# Fitting a nanobody to a Band 7 domain

A phenylalanine sits among charged and polar neighbours on a largely helical surface of our target, a Band 7 domain-containing protein from bdelloid rotifers. What should a nanobody place against this surface? All structures and outcomes here are computed, and only experiments could confirm them.

Target sequence: MGRLNTDQIAISYNTISKKLSRDVQASGLHLNAPGFKFIIFPSVFTSMEFDDISCLNQDGVSINLDATLQFKADPKNIYEIVVQFKDFEGYKKILYATGRAAVHDTCAQ

Starting nanobody: QVQLQESGGGLVQAGGSLRLSCAASGSSFRILAGGWYRQAPGKQREFVAISNLRYDLIAGSVKGRFTISRDNAKNTVYLQMNSLEPEDTAVYYCNVVIGNDEYWGQGTQVTVSA

Backbone model:
């Protein structure tokens, strides 16, 4: 048996057949066969913080920039996200690295 | 254990070109995002370029002169630097995401003489 909290969605992975289900599972209690594993994503927005990004703008003024990115994976995309990035932590890390780059680029104008 | 091999730096005259490489080994996972930052002496670290599985982002200061690419078979990210200027002189650091972890290279010196 597996449980998904109200702020969670998931996609099932069969560790025996090594098949990933395309069906997104809603919150609640699930009867899972042995060998199945949930790959869990939040169903609510996640905040990502970029603190203390320092740079000089074109006028030579030192700027410290704080930024917040809020994101939520669209349930329709979760299968492809898992294929590409393995799990939510991998997806989050990609968004962090890309978001940090965008903040730095914005800071330098 | 993941290891990054950076190469391609060196001394070049203004107007010249260099190609930086960052190859990852020691993991069965491929690079999911890879890019470069640079830092000149006495200056703050500056974003240069990043590529993920969906798109590329190039810093405005080098757009049109630098391009980023990847070779998934070799698990390698490349930075092609054209029309180099003395202001591009810096230590260039590779930054990659593999699996759920982020890794930084030790840096490679690029020196552009007038």
């Amino acid at each position: 048996m597996g449980r998904l909290n109200t702020d969670q969605i998931a996609i099932s992975y069969n560790t025996i057949s090594k098949k990933l289900s395309r069906d997104v599972q809603a919150s609640g209690l699930h009867l899972n066969a042995p060998g199945f594993k949930f790959i869990i994503f939040p169903s609510v927005f996640t905040s990502m913080e970029f603190d203390d990004i320092s740079c000089l703008n074109q006028d030579g003024v030192s700027i410290n920039l704080d930024a917040t990115l809020q994101f939520k994976a669209d349930p329709k995309n979760i299968y492809e996200i898992v294929v590409q990035f393995k799990d939510f932590e991998g997806y989050k890390k990609i968004l962090y690295a890309t978001g940090r780059a965008a903040v730095h680029d914005t800071c330098a104008q | 254990q993941v290891q990054l091999q950076e190469s391609g730096g060196g001394l070049v005259q203004a107007g010249g070109s260099l190609r930086l490489s960052c190859a990852a080994s020691g993991s069965s996972f491929r690079i999911l995002a890879g890019g470069w930052y640079r830092q000149a002496p006495g200056k703050q670290r500056e974003f240069v370029a990043i590529s993920n599985l969906r798109y590329d982002l190039i810093a405005g200061s080098v757009k049109g002169r630098f391009t980023i690419s990847r070779d998934n078979a070799k698990n390698t990210v490349y930075l092609q630097m054209n029309s180099l200027e003395p202001e591009d002189t810096a230590v260039y650091y590779c930054n990659v995401v593999i699996g759920n972890d982020e890794y930084w290279g030790q840096g490679t010196q690029v020196t552009v003489s007038a």

Numbering runs sequentially along each chain, without an antibody scheme. Every edit is in the binder, and each mutant is built from and compared with the working design, the best so far.

## V to A at position 97

If this mutant were made, would it lose grip on the target?

Result: Yes, its predicted grip loosens greatly. In CDR3, the third binding loop, V97 rests against target K93 and I94. With alanine, no reliable bound arrangement emerges, perhaps because valine's two methyl groups supply needed nonpolar packing. We keep valine.

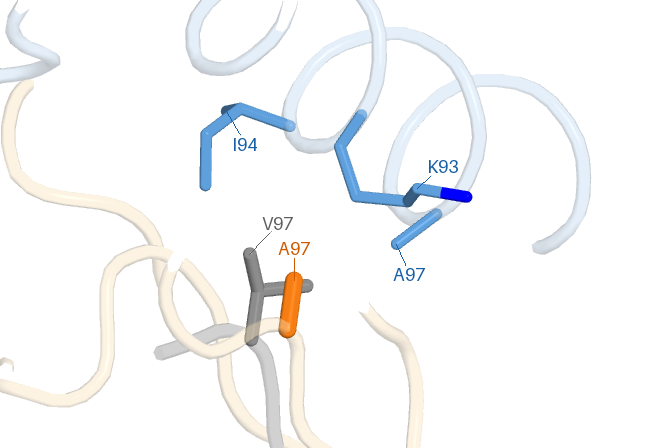
V to A at position 97, with the old side chain gray, the new one orange, and target K93, I94 and A97 blue. Throughout, dashed lines are the polar contacts of just the one model drawn; some don't hold up in repeat predictions, and the text doesn't count them.

## Y to W at position 55

Does this edit favour or disfavour binding?

Result: It does neither appreciably, by prediction. Y55 in CDR2 lies against target T98. The larger tryptophan keeps that contact and also reaches target L95, but the extra reach brings no clear benefit. Tyrosine stays.

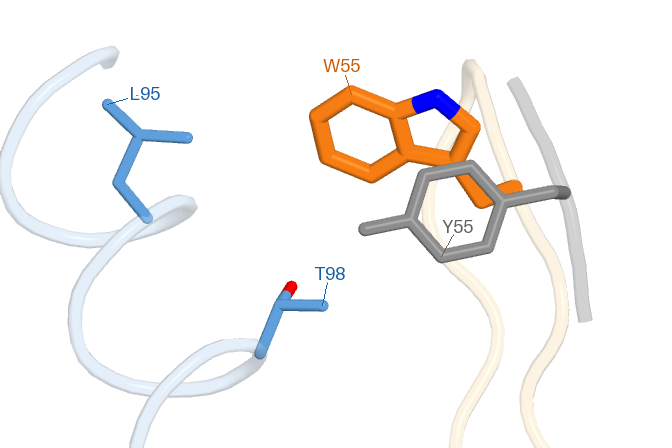
Y to W at position 55, beside target L95 and T98.

## L to N at position 32, N to L at position 100

Does this pair disrupt association with the target?

Result: No, predicted association is promoted. In CDR1, asparagine touches target F85 and I94 as leucine does. In CDR3, the new leucine retains contact with target E89 but gives up a hydrogen bond to the G90 backbone.

Elsewhere, binder R30 gains a hydrogen bond to the backbone of target Q84, the binder's L53 backbone also bonds to Q84, and binder A33 meets target I94. The loops may be settling more snugly, though neither edit can take sole credit. Both enter the working design.

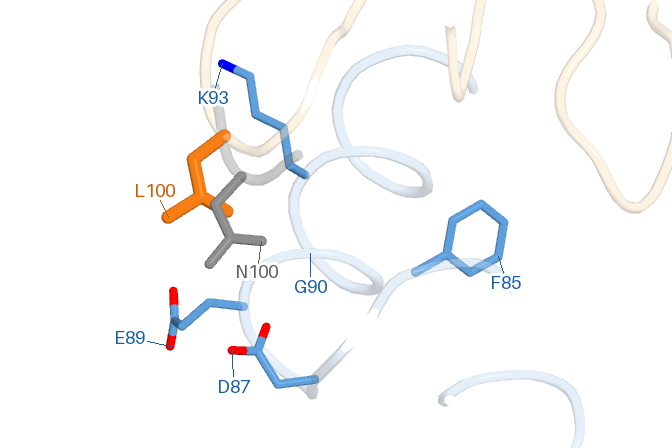
N to L at position 100, with target F85, D87, E89, G90 and K93.

## F to H at position 29, R to S at position 54

Would this mutant lose its grip?

Result: Yes, the modelled grip loosens sharply. Binder F29 has no lasting target contact, whereas R54 in CDR2 hydrogen-bonds to target Q84 and leans on F85. The mutant cannot be placed with confidence. The contacts cast suspicion on losing arginine, although this pair cannot separate the edits. Neither is kept.

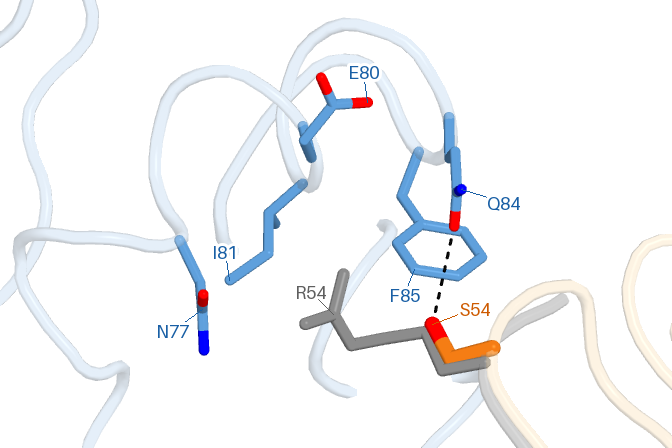
R to S at position 54, with target N77, E80, I81, Q84 and F85.

## N to Y at position 32, L to I at position 57

Do these edits favour or disfavour binding?

Result: They strongly disfavour predicted binding. Tyrosine still touches target F85 and I94. In CDR2, L57 covers target A101 and A102, while isoleucine, branching nearer the backbone, meets T98 instead. Binder K43 gains contact with target L56, but binder R30 loses its bond to target Q84. Either added bulk or altered branching could be responsible, and we discard both.

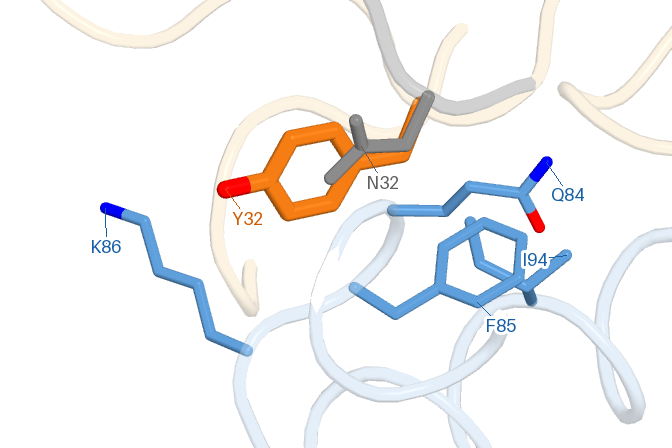
N to Y at position 32, near target Q84, F85, K86 and I94.

## R to S at position 54

Does this edit alone disrupt association?

Result: Yes, computed association is severely disrupted. No dependable complex emerges. Serine is probably too short to replace arginine's hydrogen bond to target Q84 or its packing against F85. This edit is enough to account for the earlier paired loss, leaving the effect of histidine at binder position 29 unknown. Arginine stays.

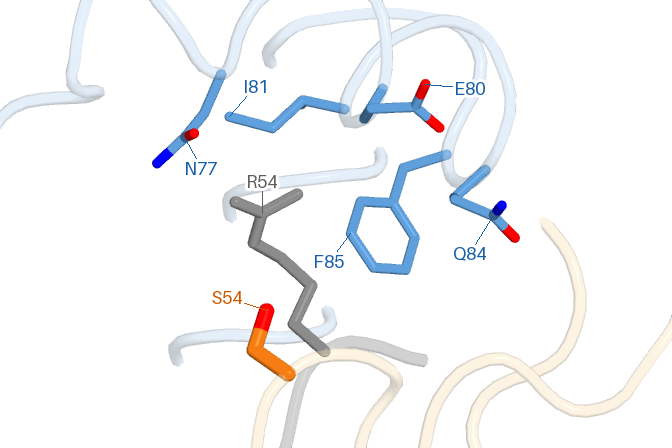
The single edit R to S at position 54, near target E80, Q84 and F85.

## N to L at position 52, L to F at position 53

If both edits were made, would the binder lose grip?

Result: Yes, its expected grip is far looser. Binder N52 touches target I94 and hydrogen-bonds to T98, while binder L53 fits against target Q84 and F85. The mutant finds no convincing placement. Leucine's side chain cannot hydrogen-bond, and phenylalanine may crowd its neighbours, but their effects are entangled. Neither carries forward.

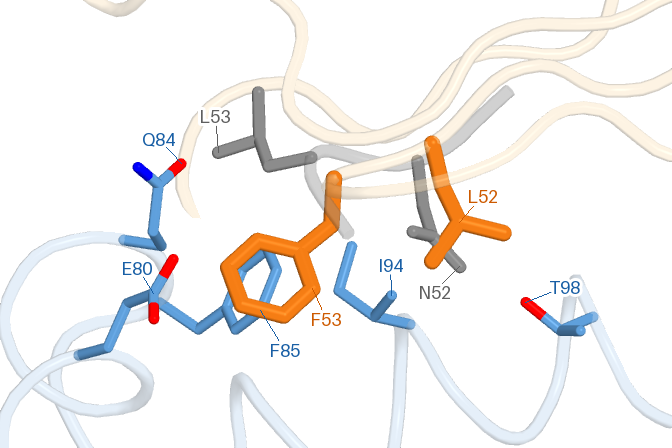
N to L at position 52 and L to F at position 53, with target Q84, F85, I94 and T98.

## R to G at position 30

Is binding favoured or disfavoured by this edit?

Result: Predicted binding is disfavoured. R30 in CDR1 hydrogen-bonds to the backbone of target Q84, whereas glycine makes no persistent contact. Binder L53 also loses its bond to Q84, and binder I50 leaves target T98, suggesting that arginine helps seat the neighbouring loop. We retain it.

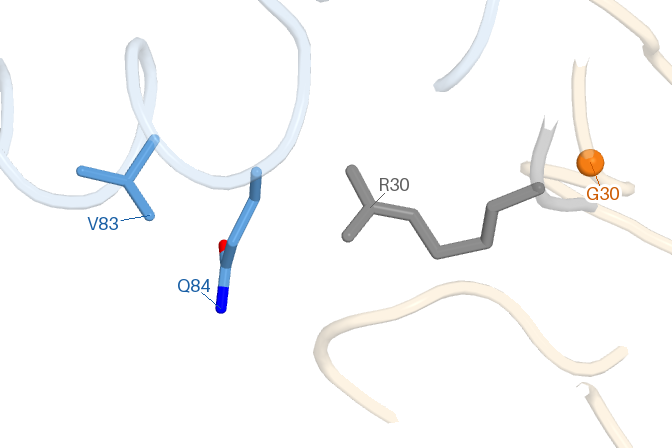
R to G at position 30, beside target V83 and Q84.

## L to I at position 53, Y to I at position 55

Do two isoleucines disrupt association?

Result: Yes, modelled association weakens. Binder I53 still touches target Q84 and F85, and binder I55 still meets target T98. However, the backbone hydrogen bond from position 53 to Q84 disappears. Branching close to the backbone at either position may shift CDR2. Both edits are dropped.

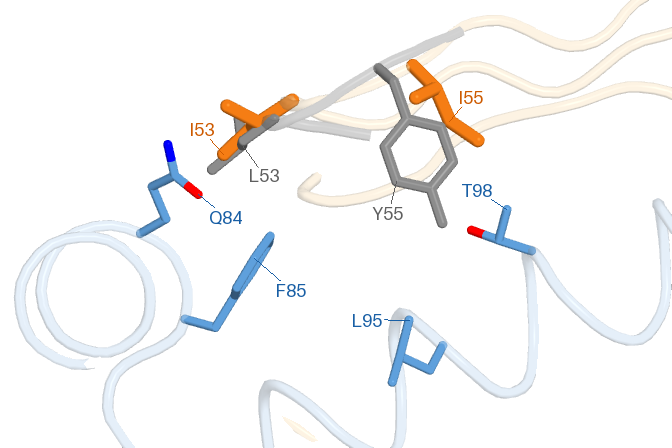
L to I at position 53 and Y to I at position 55, with target Q84, F85, L95 and T98.

## L to F at position 57

Would this mutant lose grip on the target?

Result: Yes, its predicted grip loosens. Phenylalanine keeps leucine's contacts with target A101 and A102 and adds D105, while binder K43 meets target L56. Yet binder I50 and Y55 both lose target T98. The ring seems to fit at its neighbours' expense, so leucine stays.

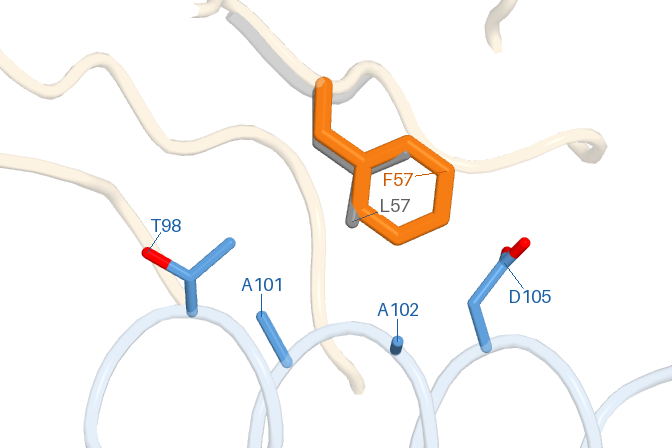
L to F at position 57, with target T98, A101, A102 and D105.

## L to G at position 57

Does glycine here favour or disfavour binding?

Result: It heavily disfavours computed binding. The mutant has no trustworthy bound position. Glycine removes the side chain covering target A101 and A102 and makes the backbone more flexible, and either change could matter. The working design stands.

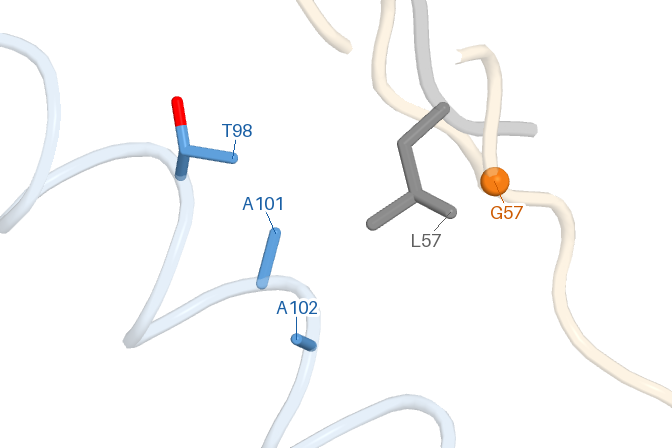
L to G at position 57, near target T98, A101 and A102.

## L to K at position 57, L to I at position 100

Does this combination disrupt association?

Result: Yes, predicted association suffers greatly. The two leucines normally meet target A101 and A102, and E89, respectively; the mutant's placement is uncertain. A charged lysine may suit the nonpolar alanines poorly, but the isoleucine could contribute too. Both leucines remain.

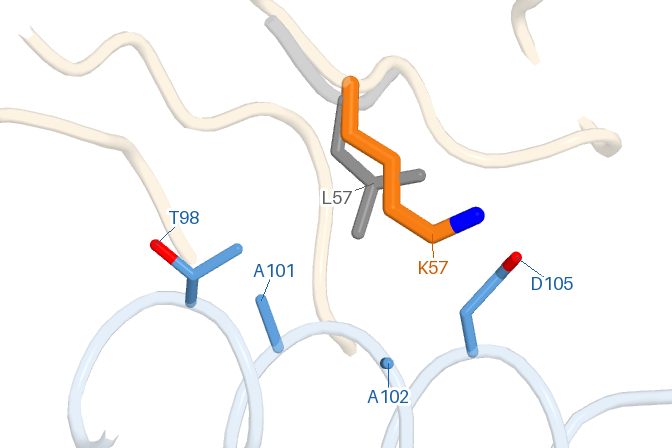
L to K at position 57, with target T98, A101, A102 and D105.

## G to R at position 99

If this mutant were made, would it lose grip?

Result: No, its predicted grip tightens. G99 in CDR3 only grazes target K93. Arginine forms a salt bridge with target D87 and lies against K86. These gains appear to outweigh both the nearby positive charge of K86 and the lost contact between binder A33 and target I94. R99 joins the working design.

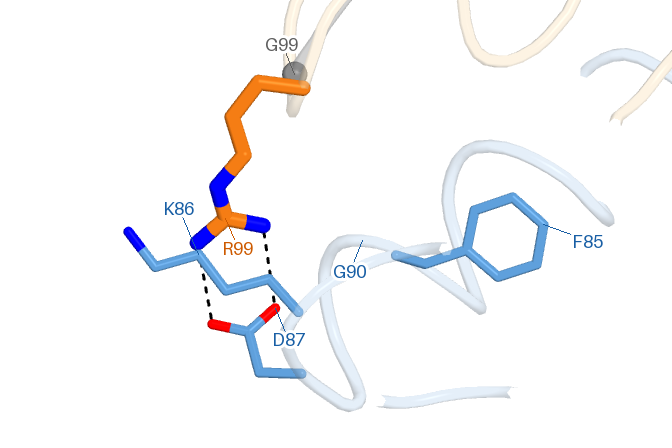
G to R at position 99, with target F85, K86, D87 and G90.

## L to S at position 53, R to H at position 99

Does this pair favour or disfavour binding?

Result: It strongly disfavours modelled binding. Serine still touches target Q84 and F85, but the backbone hydrogen bond to Q84 is gone. Histidine, shorter than arginine and mostly neutral, loses the salt bridge and merely brushes target K86, D87, G90 and K93. Binder I50 gains target A101. Either polar loss could explain the decline, and neither edit is kept.

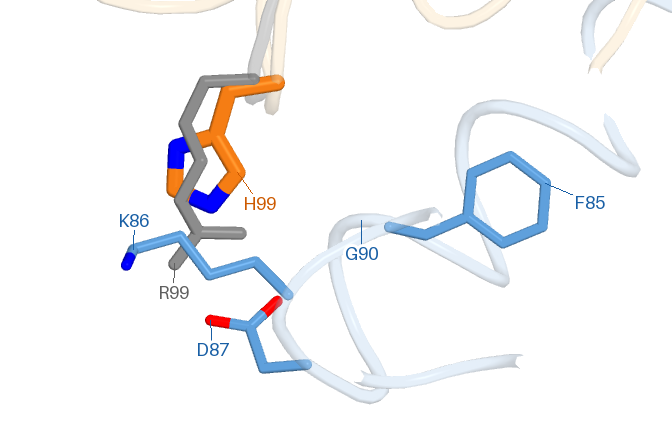
R to H at position 99, with target F85, K86, D87 and G90.

## R to S at position 54, V to F at position 97

Is association disrupted by these edits?

Result: Yes, expected association is much weaker. In the working design, R54 now forms a salt bridge with target E80 besides contacting Q84 and F85, and binder V97 rests on target K93 and I94. The mutant yields no reliable complex. Serine alone is damaging in an earlier design, so we learn only that phenylalanine does not rescue it. We keep neither.

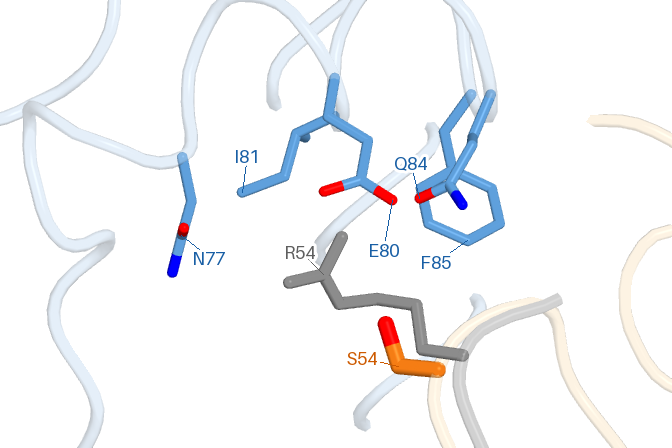
R to S at position 54, with the mutant laid onto the earlier design's pose beside target E80, Q84 and F85.

## R to Y at position 54, R to G at position 99

Would replacing both arginines cost the binder its grip?

Result: Yes, the computed grip loosens greatly. The mutant cannot be positioned confidently, and neither replacement can make the salt bridges to target E80 and D87. Glycine undoes an earlier gain, and the size of the loss suggests that tyrosine is also a poor substitute. Both arginines stay.

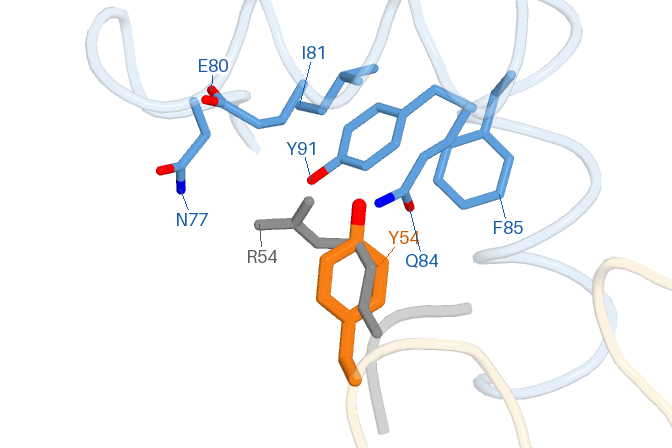
R to Y at position 54, near target E80, Q84, F85 and Y91.

## L to Y at position 57

Does tyrosine here favour or disfavour binding?

Result: Neither, as predicted binding stays about the same. Tyrosine covers target A101 and A102 as leucine does, and also touches and hydrogen-bonds to D105. Its hydroxyl may offset the cost of a ring, although phenylalanine's result comes from an earlier working design. Leucine is retained.

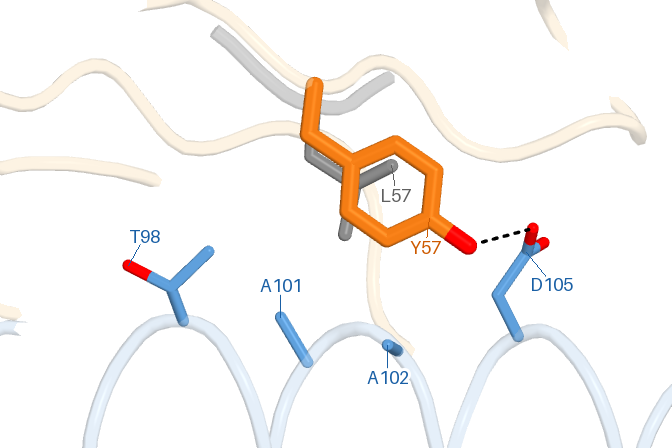
L to Y at position 57, with target T98, A101, A102 and D105.

## R to K at position 99, L to W at position 100

Do these edits disrupt association?

Result: Yes, predicted association is badly disrupted. Lysine keeps the positive charge but loses the salt bridge to target D87, only skimming G90. Tryptophan retains target E89 and adds packing and a hydrogen bond with D87. Binder I50 shifts from target T98 to A101, and binder L53 loses its bond to target Q84. Lysine may lack the reach, or tryptophan may displace it. Neither is adopted.

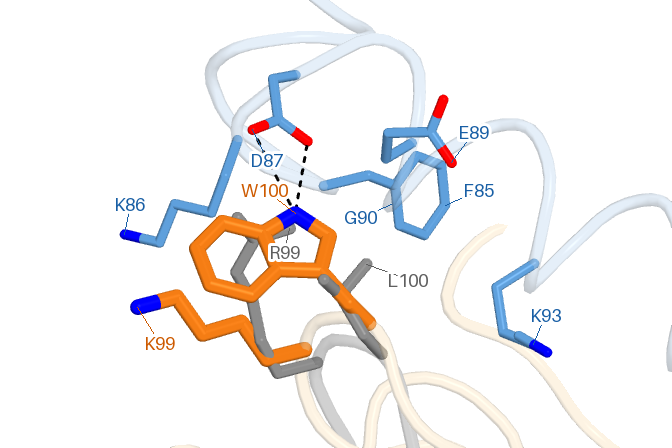
R to K at position 99 and L to W at position 100, near target K86, D87, E89 and G90.

## What does this target want?

The best design carries L to N at position 32, G to R at position 99 and N to L at position 100. Its predicted binding is far better than the starting nanobody's, with moderate confidence in the modelled interface.

Final sequence: QVQLQESGGGLVQAGGSLRLSCAASGSSFRINAGGWYRQAPGKQREFVAISNLRYDLIAGSVKGRFTISRDNAKNTVYLQMNSLEPEDTAVYYCNVVIRLDEYWGQGTQVTVSA

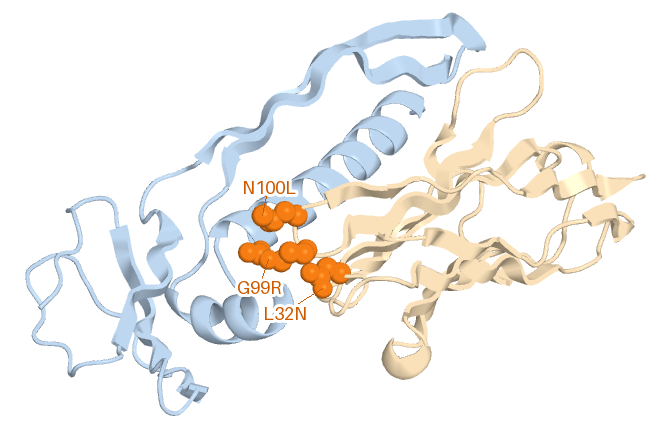
The whole final complex, with the target pale blue, the binder pale orange and the side chains that differ from the start as orange spheres.

The predictions favour long, positively charged, hydrogen-bonding side chains around target F85. Binder R54 reaches target E80, Q84 and F85, binder R30 bonds to the Q84 backbone, and binder R99 pairs with target D87. A single-edit comparison supports each arginine. Binder N32 and L100 are favoured as a pair.

Along the helical surface, they favour moderately sized nonpolar side chains: binder V97 against target K93 and I94, and binder L57 over target A101 and A102. Tyrosine is tolerated at binder position 57, as is tryptophan at 55. Binder N52 and L53 supply hydrogen bonds to target T98 and Q84, though their importance rests on paired edits. Other contacts remain untested, including binder Y37 and F47 against target H104, and binder N95 and E102 with target R100.

The predictions argue against very small residues at binder positions 30, 54, 57, 97 and 99, against phenylalanine at 57, and against gaining a local contact at the expense of those around target Q84 and T98.